# A nanobody against an XRE family regulator

The starting design is a 121-residue nanobody that reaches its target, an XRE family transcriptional regulator from Actinomycetes, mainly through its CDR3 loop.

Target: MVTEQNSPHERWVPGAGRDNEEVRAGREEARLAFELGTAVRKRRLALGLTQEELARRAGLTQPALSRLESGGPTPTIGVLDRLAHALGAKLKVEFTDAA

Starting nanobody: EVQLVESGGGLVQAGGFLRLSCELRGSISGLKTMAWFRQAPGKEREFVAGMDRDADYAEFVKGRFTISRDNAKSTVYLQMSSLKPEDTAIYFCARSRDGLLLTRAEDYDYWGRGTQVTVSS

Backbone model:
Amino acid sequence: MVTEQNSPHERWVPGAGRDNEEVRAGREEARLAFELGTAVRKRRLALGLTQEELARRAGLTQPALSRLESGGPTPTIGVLDRLAHALGAKLKVEFTDAA
Amino acid sequence: EVQLVESGGGLVQAGGFLRLSCELRGSISGLKTMAWFRQAPGKEREFVAGMDRDADYAEFVKGRFTISRDNAKSTVYLQMSSLKPEDTAIYFCARSRDGLLLTRAEDYDYWGRGTQVTVSS
């Protein structure tokens, strides 16, 4: 009885570009944080809200909101949704093709 | 299991001072966002002071209380001075996964048992 040879020769080896991926992920996180902060600030200003007032509505301290608007720490999804509600906005998250 | 262990509460005269400590113990390392809340009888827990990278304070304690941390000891401190009878409450330490300092109690994942502070007139 003759058995066919399986040919599983090419395995993708994860981690080959790990340092580059970590650097890219870090730069992408910083860009997203800056874009988020800018969007929050623009909408707050359009509504005529102070940082103190928006922070109070969203359950943040005013310095924490200031850091967020400047691209600082990224909030959890729950906090982000609460910020959106305080800004009269709806949170929408999409995944798009990179190419 | 994660524990927050408060200490340093007690009875003090108005105008006095106390230093509260909160040690983080267990399988989670790092203090992250830490805060002190307090609860007087018949009232809801209210934010007192907190620290992510920077400290911030409720308006009613500014200039009187100072929060600090010692990352090597996994401990957060609340130095309380110029104490008033209205500061009488159970003081709780809390920790959040969020990287932002949050003022709502429901945003904190871990809580200590609390330590009683009583300020007599």

Residues are numbered sequentially along each chain, without an antibody numbering scheme. In CDR3, Leu101 and Thr103 make backbone hydrogen bonds with target Thr61 and Gly59, while Leu100 and Leu102 lie against target Leu60. Asp98 hydrogen-bonds to target Thr76, and Arg104 and Asp107 both sit by target Arg82. In CDR2, Asp52 and Asp54 form salt bridges with target Arg67. Asp56 and the framework's Phe47 meet target Thr61.

All structures and outcomes here are computed, not measured, so the effects on binding may be mistaken. Each step substitutes nanobody residues in the reference, the best design so far.

## The centre and flank of CDR3

What happens with Gly99→Asn and Leu100→Pro? The pair is expected to reduce affinity. Gly99 only grazes target Pro73, but Leu100 covers target Leu60, Ala64, Leu68, Pro73 and Pro75. Proline may cover less of this patch or bend the loop, though the variant cannot be placed reliably enough to tell.

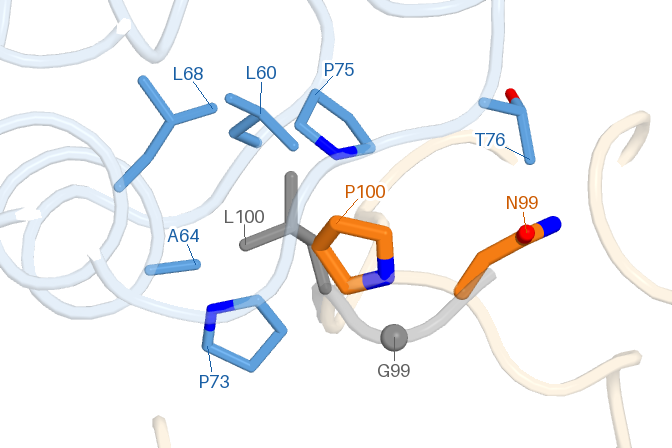
Leu100→Pro and Gly99→Asn near target Leu60, Pro73 and Pro75, with old side chains gray, new ones orange and target residues blue. Throughout, dashed lines are the polar contacts of just the one model drawn; the discussion ignores those that don't recur across predictions.

How do Leu102→Val and Asp107→Asn fare? By the model, this variant is far less likely to bind, and its position is uncertain. Valine shortens the side chain resting on target Leu60 and Val79, while asparagine removes the charge paired with target Arg82. Either could be responsible.

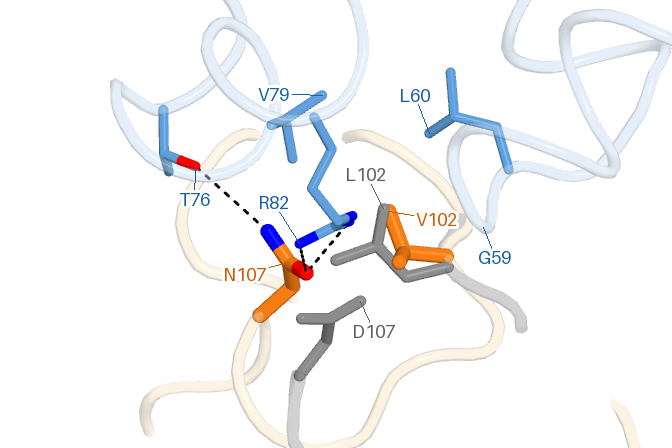
Leu102→Val and Asp107→Asn near target Leu60, Val79 and Arg82.

What about Leu100→Asn with Arg104→Phe? They are predicted to boost binding greatly, and become part of the reference. Asn100 touches less of the target than leucine did, but keeps Leu60 and Pro73 and hydrogen-bonds to the Pro73 backbone. Phe104 gives up arginine's hydrogen bond to the target's Arg57 backbone and lies against target Ala58, Gly59 and Arg82. Removing a positive charge beside that Arg82 plausibly helps, although the two substitutions share the credit. The binder's Asp98 also gains contact with target Pro75.

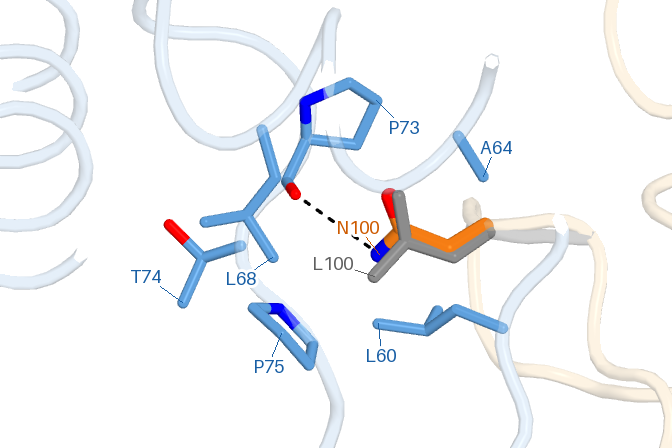
Leu100→Asn among target Leu60, Ala64, Leu68, Pro73 and Pro75.

## CDR3 along the target's loops

What follows from Leu101→Tyr and Thr103→Leu? A large drop in affinity is expected, and no dependable structure emerges. Both original residues bond through their backbones, to target Thr61 and Gly59 respectively. Bulkier side chains might disturb that close pairing.

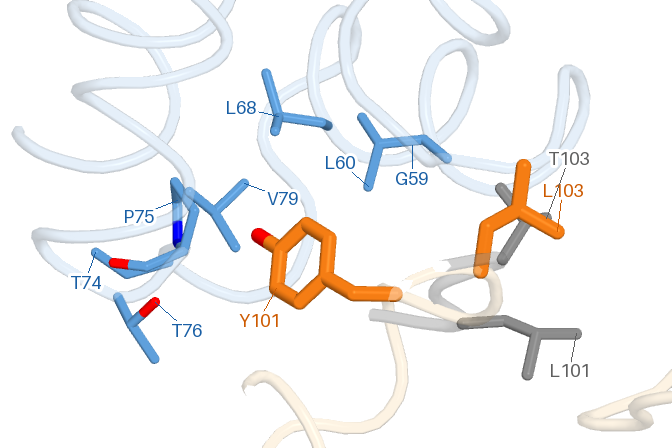
Leu101→Tyr and Thr103→Leu near target Gly59 and Leu60.

And if Leu101→Tyr comes with Gly99→Thr? This is predicted to diminish binding sharply. Thr99 merely brushes target Pro73 and Thr74. Tyr101 keeps the backbone bond to target Thr61 and leans on target Arg67, which loses its salt bridge with the binder's Asp54. The ring may be intruding on that charge pair.

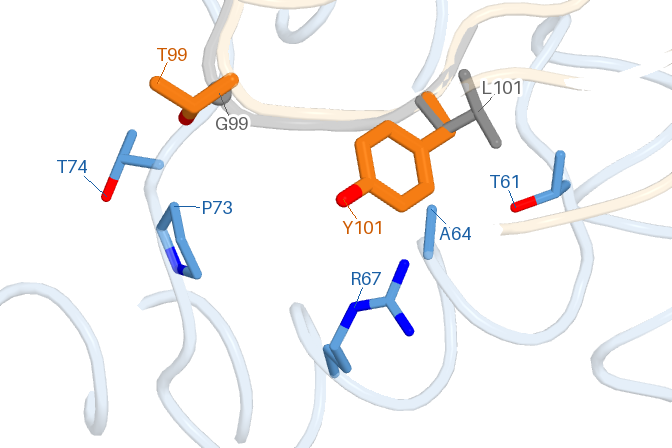
Leu101→Tyr and Gly99→Thr near target Thr61, Arg67 and Pro73.

What do Asn100→Gln and Asp107→Tyr do? They leave the design much less likely to bind, by the model, with no settled placement. Glutamine's longer reach may miss the backbone of target Pro73, and tyrosine cannot form a salt bridge with target Arg82.

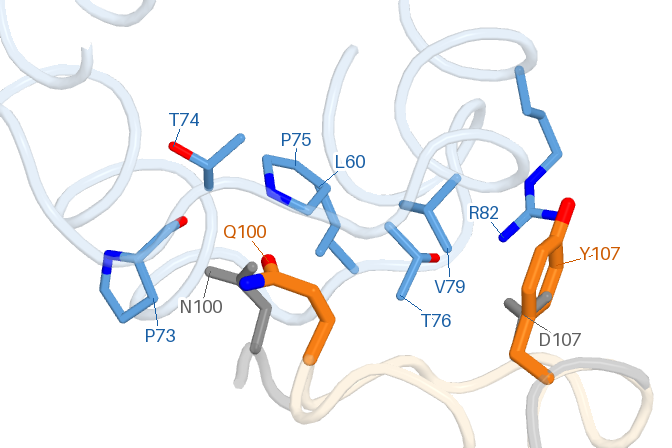
Asn100→Gln and Asp107→Tyr, overlaid on the reference pose, near target Pro73 and Arg82.

How does the loop respond to Gly99→Pro and Thr103→Val? The pair is expected to enhance affinity and is carried forward. Pro99 rests on target Pro73, which glycine only skimmed, and may stiffen the loop. Valine, similar in shape to threonine, retains the backbone bond to target Gly59 and sits against target Gly59 and Thr61, so the hydroxyl seems dispensable. The binder's Asp98 now also reaches target Val79.

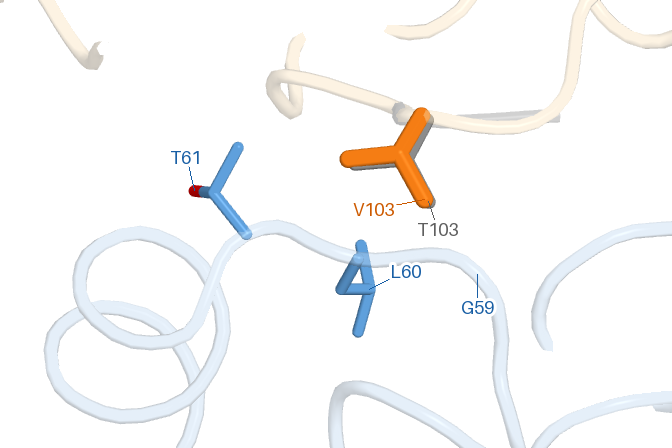
Thr103→Val beside target Gly59, Leu60 and Thr61.

What is the effect of Asn100→Ser with Leu102→Ile? Predicted binding falls steeply. Ser100 touches target Pro75 but loses asparagine's contact with target Leu60 and its bond to the target's Pro73 backbone. Ile102 only skims target Leu60 and Val79, where leucine sat firmly. Shape, and not just hydrophobicity, appears to matter there.

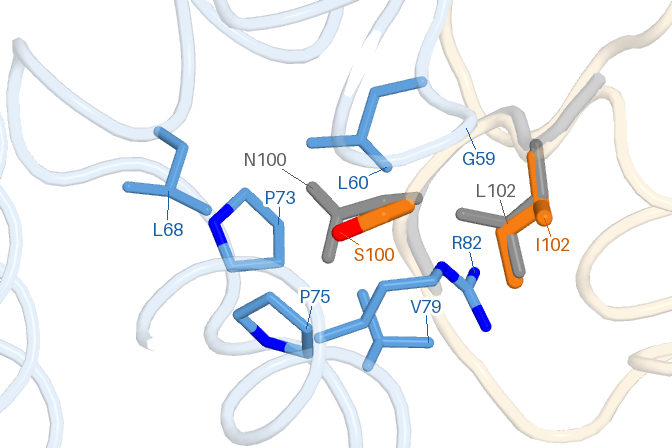
Asn100→Ser and Leu102→Ile near target Leu60, Pro73, Pro75 and Val79.

Where do Leu102→Arg and Asp107→Ala lead? They are expected to reduce affinity greatly, and the model cannot place the complex with confidence. Arginine brings a charge to the nonpolar patch at target Leu60 and Val79, while alanine deprives target Arg82 of its acidic partner. Both are plausible costs.

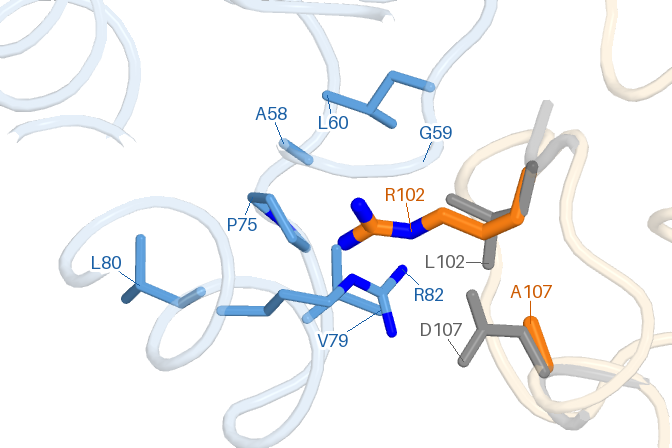
Leu102→Arg and Asp107→Ala, overlaid on the reference pose, near target Leu60, Val79 and Arg82.

## The CDR2 acids and the CDR3 core

How does Asp56→Glu fare alongside Leu101→Phe? The model makes binding far less likely. In the reference, Asp56 both hydrogen-bonds to target Thr61 and forms a salt bridge with target Arg67. The longer glutamate keeps the bridge but loses the hydrogen bond. Phe101 holds its backbone bond and presses on that threonine, while the binder's Phe47 and Val103 lose touch with it, and Asp54 no longer lies against target Arg67. The larger residues may be displacing their neighbours.

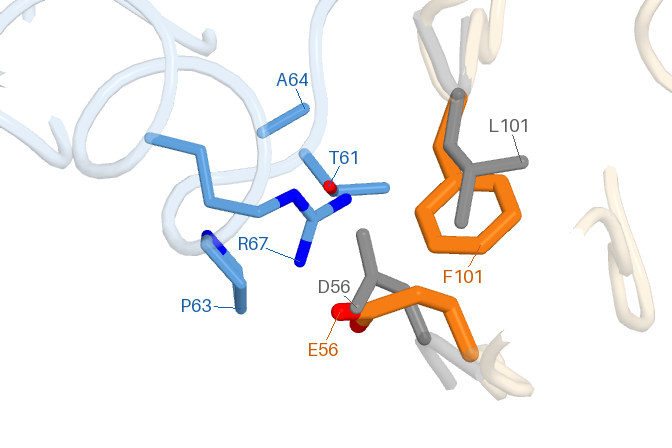
Asp56→Glu and Leu101→Phe near target Thr61, Pro63 and Arg67.

What comes of Leu102→Ala and Val103→Gly? The pair is predicted to diminish binding heavily and yields no trustworthy structure. It trims the side chains covering target Gly59, Leu60, Thr61 and Val79, and glycine may also loosen the backbone pairing.

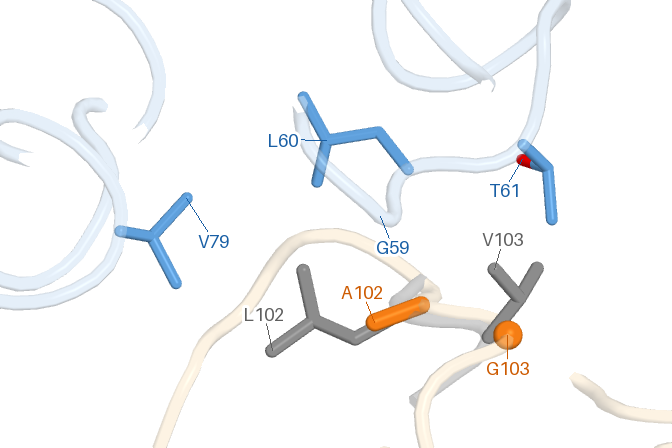
Val103→Gly and Leu102→Ala near target Gly59, Leu60, Thr61 and Val79.

What about Asp98→Phe and Leu102→Phe? Expected affinity is much lower, and the binder's position is unresolved. Phenylalanine cannot supply Asp98's side-chain hydrogen bonding to target Thr76. At 102, a ring may fit poorly against target Leu60 and Val79.

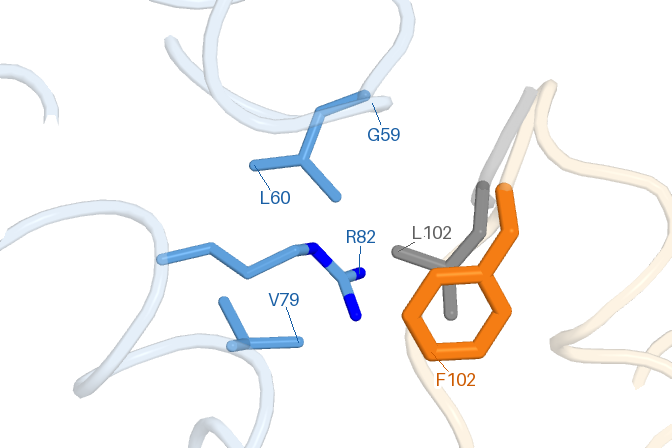
Leu102→Phe beside target Gly59, Leu60, Val79 and Arg82.

How do Asp54→Arg and Pro99→Thr play out? Together they are predicted to weaken binding considerably. Arg54 replaces a salt bridge to target Arg67 with a nearby like charge, which probably repels it. Thr99 has only glancing contact with target Pro73 and Thr74, and the binder's Asp98 slips off target Val79.

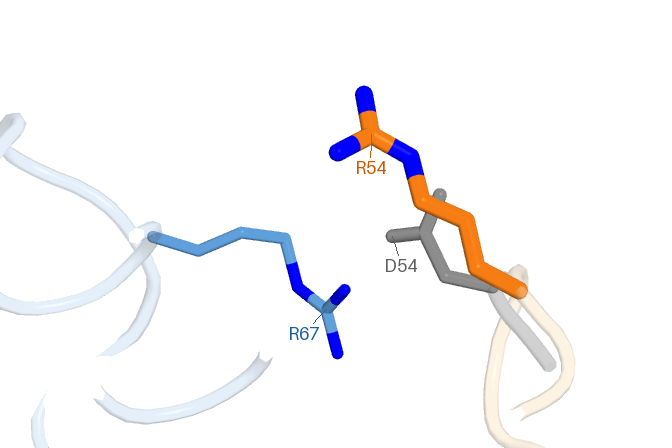
Asp54→Arg next to target Arg67.

## Around the target's Thr61

What changes with Leu101→Met and Phe104→Leu? Predicted affinity stays about the same, and the reference is retained. Met101 preserves the backbone bond to target Thr61 and adds contact with it. Leu104 keeps target Gly59 and Arg82 but loses Ala58, while the binder's Glu106 gains a salt bridge to that arginine. These changes may offset one another.

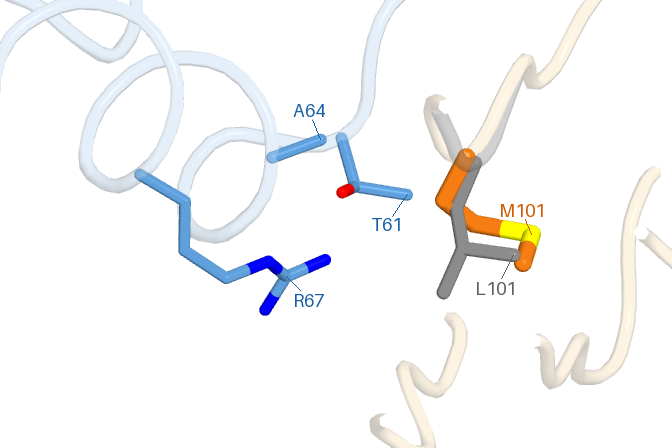
Leu101→Met near target Thr61, Ala64 and Arg67.

What do Leu101→Ile and Ala105→Pro bring? The design is more likely to bind, by the model, and becomes the reference. Ile101 keeps the backbone bond and nestles against target Thr61. Methionine gains similar contact, so this alone does not explain the result. Neither alanine nor proline at 105 touches the target steadily, so any benefit there would be indirect, perhaps through loop shape.

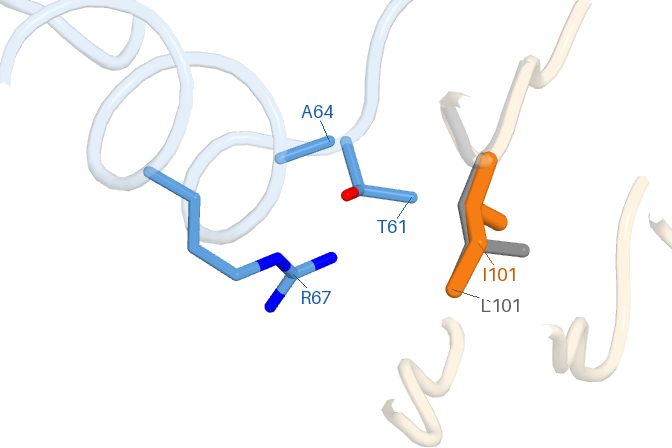
Leu101→Ile near target Thr61, Ala64 and Arg67.

What happens with Asp56→Tyr and Ile101→Ser? They are expected to reduce affinity markedly, and no reliable arrangement is found. Tyrosine removes a charge that pairs with target Arg67, and serine offers little nonpolar surface to target Thr61.

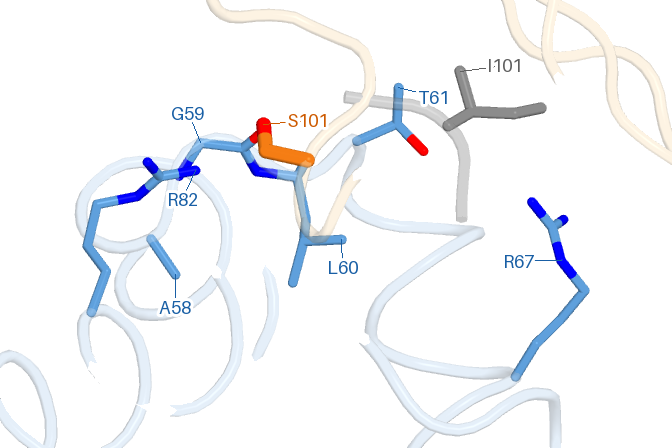
Ile101→Ser, overlaid on the reference pose, near target Leu60, Thr61 and Arg67.

How does Asp56→Asn fare with Phe104→Leu? This combination is predicted to diminish binding substantially. Asn56 keeps the hydrogen bond to target Thr61 but loses the salt bridge to target Arg67, although the binder's Asp52 gains one. Leu104 again misses target Ala58. Elsewhere in the binder, Ile101 loses its backbone bond, Asn100 leaves target Leu60, and Asp54 stops resting on target Arg67. Leu104 also appears in the earlier neutral step, which casts suspicion on the lost charge without proving it responsible.

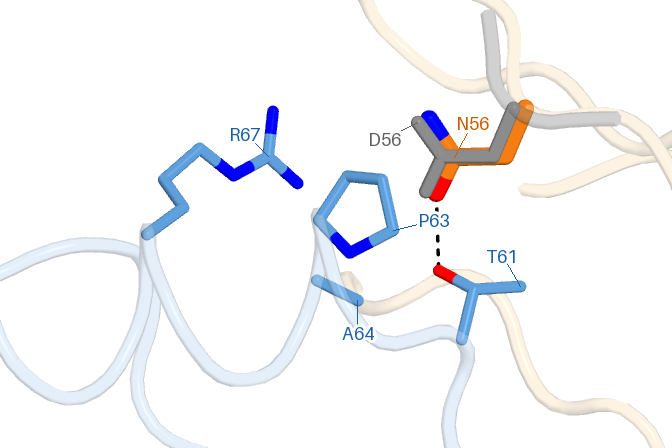
Asp56→Asn near target Thr61, Pro63 and Arg67.

## The interface as a whole

The best design carries Gly99→Pro, Leu100→Asn, Leu101→Ile, Thr103→Val, Arg104→Phe and Ala105→Pro. By the model, it is far more likely to bind than the start, and its interface is predicted with confidence.

Final nanobody: EVQLVESGGGLVQAGGFLRLSCELRGSISGLKTMAWFRQAPGKEREFVAGMDRDADYAEFVKGRFTISRDNAKSTVYLQMSSLKPEDTAIYFCARSRDPNILVFPEDYDYWGRGTQVTVSS

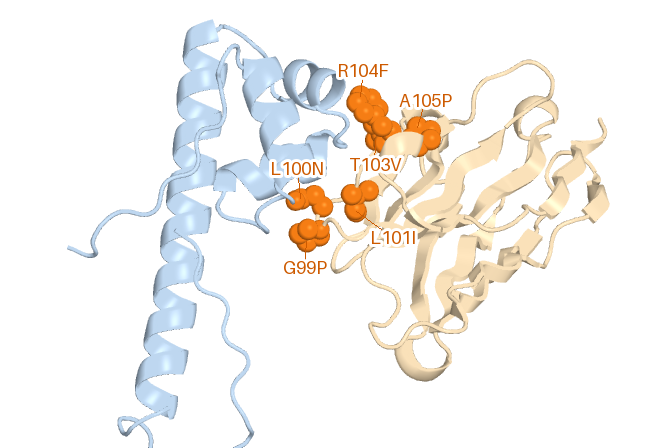
The final complex, with the target pale blue, the binder pale orange and side chains that differ from the start as orange spheres.

Because substitutions came in pairs, preferences at single positions are inferences. At the centre, the predictions favor a CDR3 backbone paired with target Gly59 and Thr61, with a nonaromatic hydrophobe such as isoleucine at 101 and a compact valine at 103. They favor leucine at 102 against target Leu60 and Val79, as every variant replacing it fares much worse. Near target Pro73 they favor proline at 99 and a hydrogen-bonding asparagine at 100, with Asp98 holding target Thr76.

At the edges, the predictions favor aspartates at 54 and 56 for target Arg67 and at 107 for target Arg82, with an uncharged hydrophobe such as phenylalanine at 104. They disfavor aromatic rings at 101, cutting back the central hydrophobic side chains, removing those acids, and placing positive charge beside either target arginine.